The target is a VRR-NUC domain protein from Rhodobacterales. Its site spans several strands, a neighboring helix and the surrounding loops.

Target sequence: MSNAETDIHNRILVALSREFHPRGIFWRQNAGRVRSDRGAWISLGPTGISDIVGVLDGRSVFVEVKTATGKQRKAQKNFQAAVERAGGLYLVARSPDEAISALADATRR

Starting minibinder, 83 residues: SKQELYEKMVKFLIKAHIYAGRVVKEGKKGDKKAKKELKKLIKEVEKYEKEIEKLRKKGEADENFENLLEIFKSLKEKLKKLL

All structures and binding effects here are computed, and none has been tested experimentally. The binder starts with helix 1 lying across the target's strands and helix, while helix 3 reaches target Trp27, Gln29, Asn30, Ala75, Asn78 and Phe79. Each mutant is made from the current lead, initially the starting design.

The first mutant is Ile14Phe+His17Phe+Lys25Glu, all in helix 1. Binder Ile14 rests against target Ser60, Phe62, Val83 and Ala86, His17 meets target Trp27, Val53 and Phe62, and Lys25 grazes target Pro22, Arg23 and Ile25. This binder is predicted to underperform the current lead by a wide margin. It has no reliable pose. The phenylalanines may crowd the interface, but no single edit can be blamed.

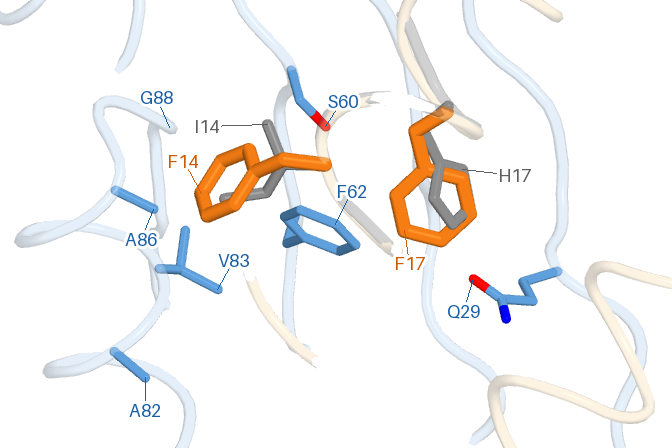
Ile14Phe and His17Phe overlaid on the earlier pose near target Ser60, Phe62 and Val83, with old side chains gray, new ones orange and target residues blue. Throughout, dashed lines are the polar contacts of just the one model drawn; only those that persist from model to model count as bonds in the text.

Leu13Lys replaces a helix 1 leucine lying against target Phe62 and Phe79. The binder ends up with far worse predicted binding. The model cannot place it confidently, plausibly because burying a charge against two aromatic rings is costly without a polar partner.

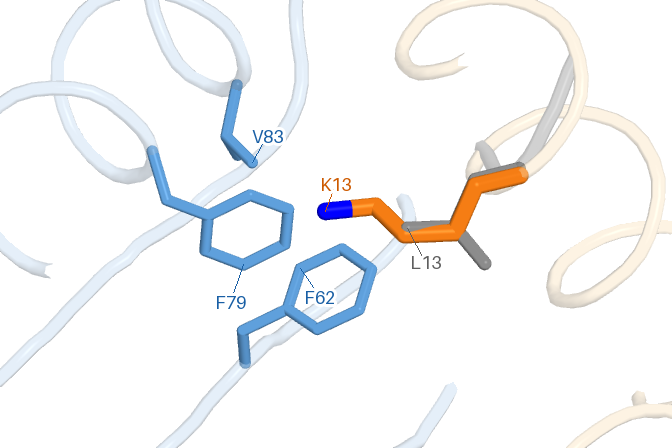
Leu13Lys overlaid on the earlier pose, beside target Phe62, Phe79 and Val83.

Ile18Tyr+Glu63Asp+Ser74Glu spans both contacting helices. Binder Ile18 touches target Ser60, Glu63 touches target Ala75, and Ser74 meets target Gln29 while hydrogen-bonding to the backbone of target Asn30. The prediction classes this mutant as affinity-reducing. Tyr18 shifts to target Val55 and Gly58, Asp63 hardly reaches its partner, and Glu74 keeps the hydrogen bond but leaves target Gln29. Binder Val24 also loses target Ile25, so scattered packing losses may be responsible.

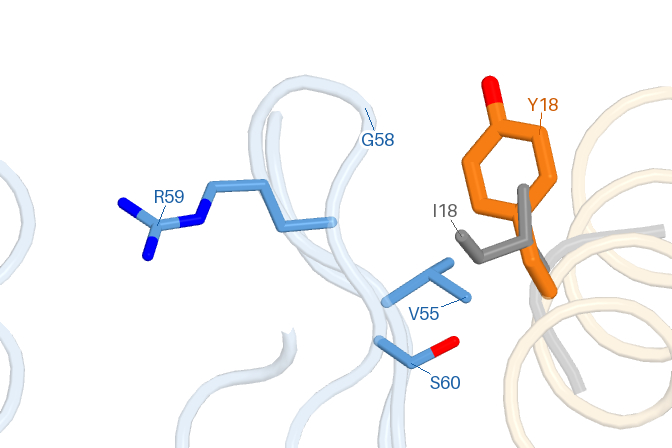
Ile18Tyr with target Val55, Gly58, Arg59 and Ser60.

Lys25Phe puts a ring where the binder's lysine only skims target Pro22, Arg23 and Ile25. The predicted binding verdict is steady. The phenylalanine settles against target Pro22 and Ile25, but this extra contact apparently adds little, and the edit is not kept.

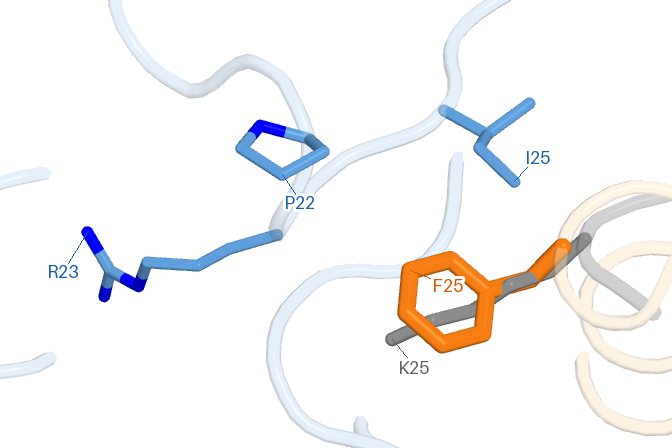
Lys25Phe with target Pro22, Arg23 and Ile25.

Next is Tyr6Lys+Ile18Trp+Glu63Asn. Binder Tyr6, in helix 1, brushes the target helix, while Ile18 and Glu63 contact target Ser60 and Ala75, respectively. Judged against the current lead, the edits confer greatly diminished binding in the model. No dependable pose emerges. Tryptophan could be too bulky here, though the three effects cannot be separated.

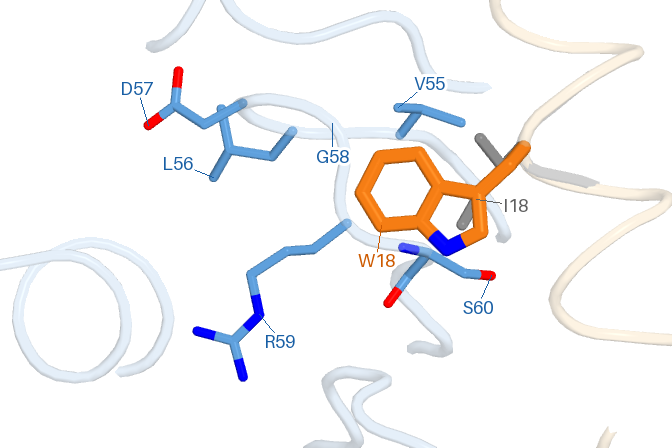
Ile18Trp overlaid on the earlier pose, beside target Val55 through Ser60.

Ile18Arg changes only the isoleucine next to target Ser60. Owing to this edit, the complex is predicted to strengthen. Arginine keeps that contact and hydrogen-bonds to the backbone of target Gly58. Its flexible stem and polar tip probably suit a spot where a loop offers backbone oxygens. This mutant becomes the current lead.

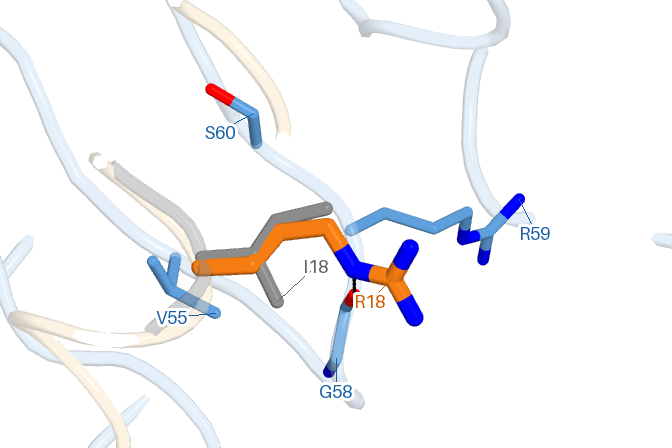
Ile18Arg with target Val55, Gly58, Arg59 and Ser60.

Tyr6Phe removes the hydroxyl from a binder ring that now rests on target Phe79 and Ala82. The resulting binder is expected to underperform the current lead. Phenylalanine touches the same residues, so the contacts do not explain the loss.

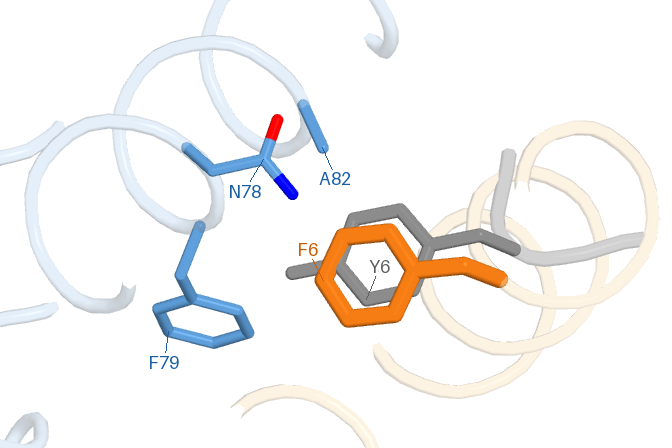
Tyr6Phe with target Asn78, Phe79 and Ala82.

Glu70Gln neutralizes a helix 3 residue that has no consistent contact with the target. In the model, the binder ends up binding about as well as before. Glutamine finds no partner either, suggesting that this charge matters little. The glutamate stays.

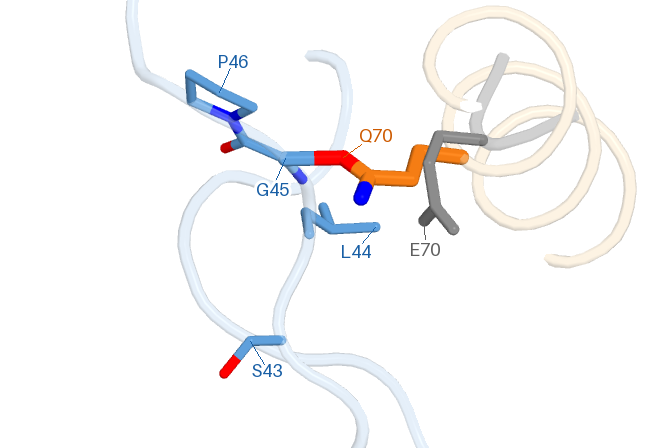
Glu70Gln with target Ser43, Leu44, Gly45 and Pro46.

Ile71Met alters a helix 3 residue nestled against target Gln29, Ile49 and Phe79. The computed classification is affinity-neutral. Methionine loses target Ile49 but retains the other partners, so it seems an adequate hydrophobic substitute. It is not carried forward.

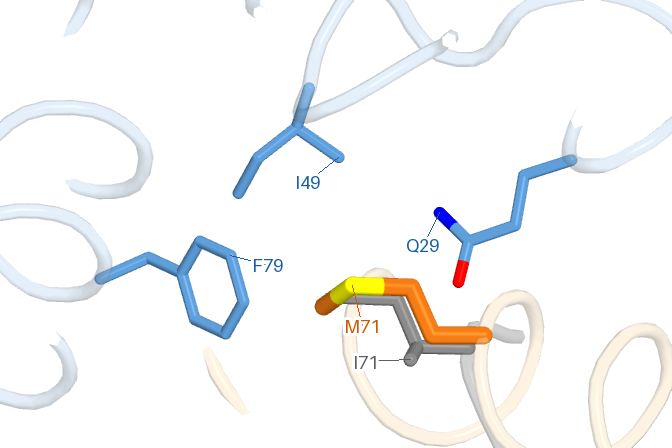
Ile71Met with target Gln29, Ile49 and Phe79.

Asn64Ser shortens the helix 3 side chain that hydrogen-bonds to target Asn78. The verdict on modeled binding is no change. Serine bonds to the same partner, which likely explains the tolerance, and the current lead keeps its asparagine.

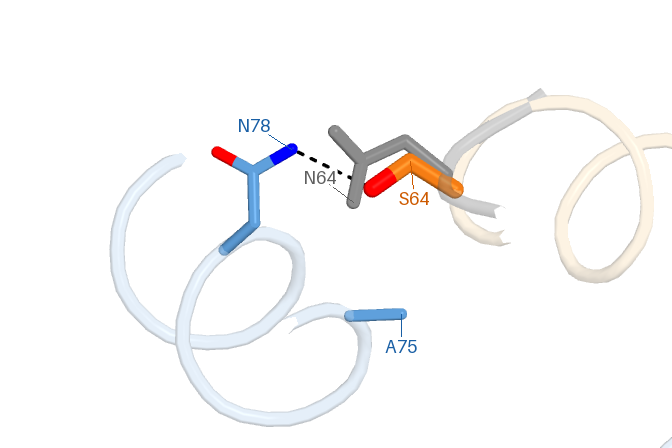
Asn64Ser with target Ala75 and Asn78.

Val10Leu enlarges a helix 1 residue seated among target Phe79, Ala82 and Val83. Relative to the current lead, it confers much weaker predicted binding. The binder no longer has a trustworthy placement. Since both side chains are hydrophobic, the likely problem is shape, with too little room against the target helix for leucine.

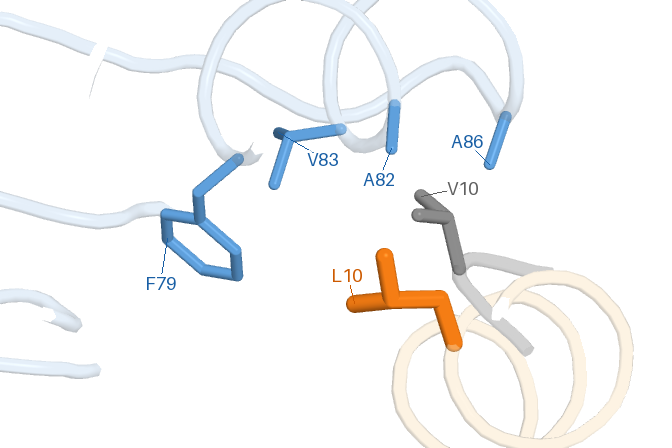
Val10Leu overlaid on the earlier pose, beside target Phe79, Ala82, Val83 and Ala86.

In His17Val+Lys25Gln+Asn67Met, the outgoing histidine contacts target Trp27, Val53 and Phe62, the lysine grazes target Pro22, Arg23 and Ile25, and the helix 3 asparagine touches target Ile49. With these edits, the modeled complex strengthens, and the mutant becomes the current lead.

Binder Val17 keeps the histidine's partners and adds target Ser60. Gln25 hydrogen-bonds to the backbones of target Pro22 and Arg23 and leans on target Ile25, while Met67 spreads across target Ile49, Ala75, Gln76 and Phe79. The backbones of binder Ile14 and Arg18 now bond to target Ser60, and Arg18 trades its hydrogen bond with target Gly58 for packing. Better hydrophobic coverage and new polar contacts may both help, but no edit is isolated.

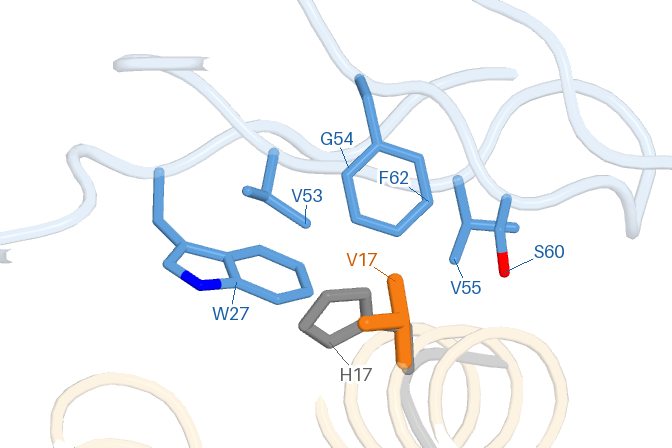
His17Val with target Trp27, Val53, Ser60 and Phe62.

Val24Ile+Gln25Ser+Glu77Ala changes that new glutamine, the adjacent valine on target Ile25, and a helix 3 glutamate that scarcely reaches target Asn30. This binder is predicted to match the current lead. Ile24 adds target Trp27, Ser25 loses the bonds to the target loop, and Ala77 remains marginal. Binder Ser74 also loses its bond to target Asn30. Gains and losses may cancel, or may all be minor, and the edits are dropped.

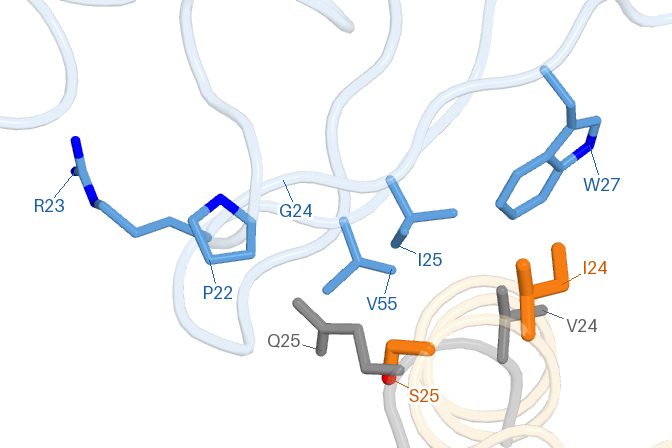
Gln25Ser and Val24Ile with target Pro22, Arg23, Ile25 and Trp27.

Leu13Arg revisits the binder leucine on target Phe62 and Phe79. The binder ends up binding worse in the prediction. Arginine still touches both rings and hydrogen-bonds to target Gln29, which probably repays only part of the cost of putting a charge in this oily patch.

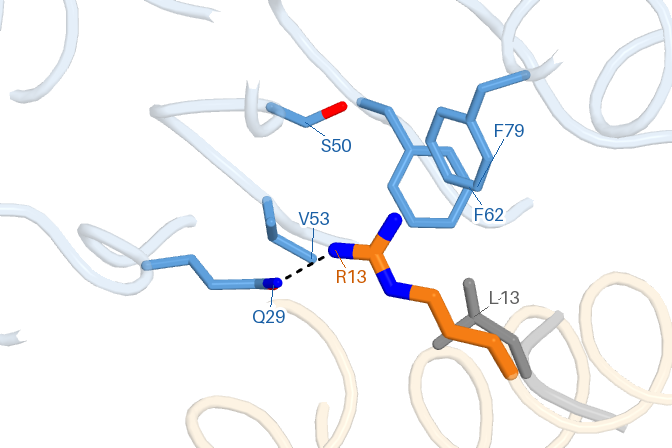
Leu13Arg with target Gln29, Phe62 and Phe79.

Leu13Met+Asn64Ala+Glu66Arg replaces the same leucine, the asparagine bonded to target Asn78, and a helix 3 glutamate with no lasting target contact. The mutant is classed as affinity-neutral by the model. Met13 holds both target rings, Ala64 gives up the hydrogen bond and touches target Ala75, and Arg66 stays unengaged. Methionine presumably preserves the nonpolar fit, and the bond looks dispensable in this combination. The current lead is unchanged.

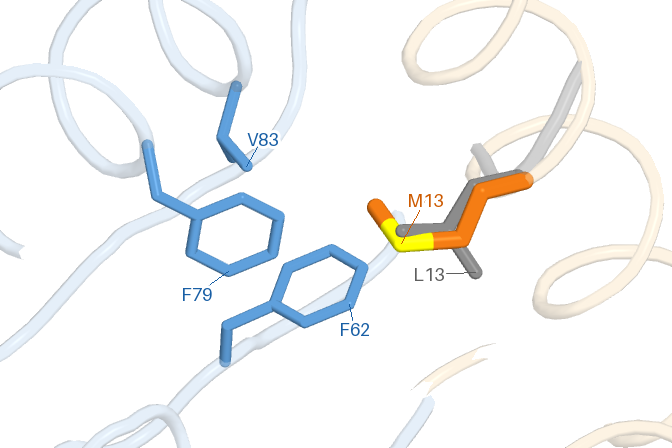
Leu13Met with target Phe62, Phe79 and Val83.

Tyr6Lys, now on its own, removes the binder ring resting on target Ala82. The computed binding verdict is steady. Lysine makes no persistent contact, while binder Asn64 gains packing and a hydrogen bond to the backbone of target Ala75, perhaps compensating. The edit is not kept. The contacts leave unclear why lysine is tolerated here when phenylalanine hurts an earlier lead.

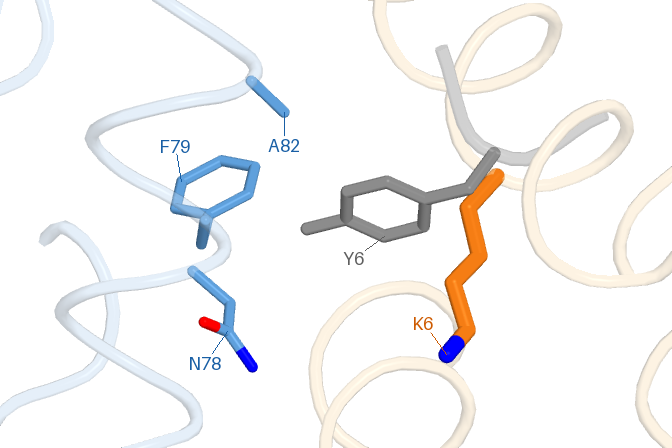
Tyr6Lys with target Asn78, Phe79 and Ala82.

The best design overall carries His17Val+Ile18Arg+Lys25Gln+Asn67Met. Its interface is modeled with confidence, and its predicted binding is far better than that of the starting design.

Final sequence: SKQELYEKMVKFLIKAVRYAGRVVQEGKKGDKKAKKELKKLIKEVEKYEKEIEKLRKKGEADENFEMLLEIFKSLKEKLKKLL

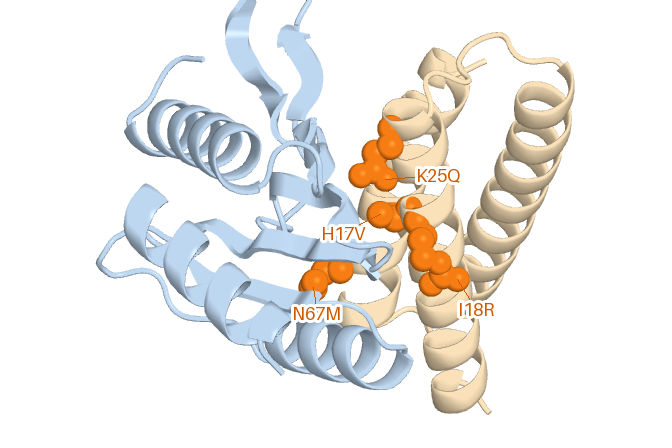
The final complex, with the target pale blue, the binder pale orange and side chains that differ from the start as orange spheres.

The predictions favor a closely fitted hydrophobic core over target Trp27, Val53, Phe62, Phe79 and Val83, carried by binder Val10, Leu13, Ile14 and Val17. Binder Met67 and Ile71 extend it to target Ile49. Methionine appears acceptable at binder position 71 and, alongside other edits, at 13.

Around that core, they favor polar side chains long enough to reach the target's loops, namely arginine at binder position 18 and possibly glutamine at 25. Only the arginine helps in a single-edit mutant, whereas Val17, Gln25 and Met67 are supported as a group. Binder Glu7 and Glu63 form modeled salt bridges with target Arg85 and Arg73, though neither is tested alone, and binder positions 64 and 70 look forgiving.

The things to avoid, according to the predictions, are a positive charge at binder position 13 and the extra bulk of leucine at 10. Phenylalanine at 6 is also disfavored, and large aromatic rings at 14, 17 and 18 are suspect, though the evidence against those rings comes only from combined edits.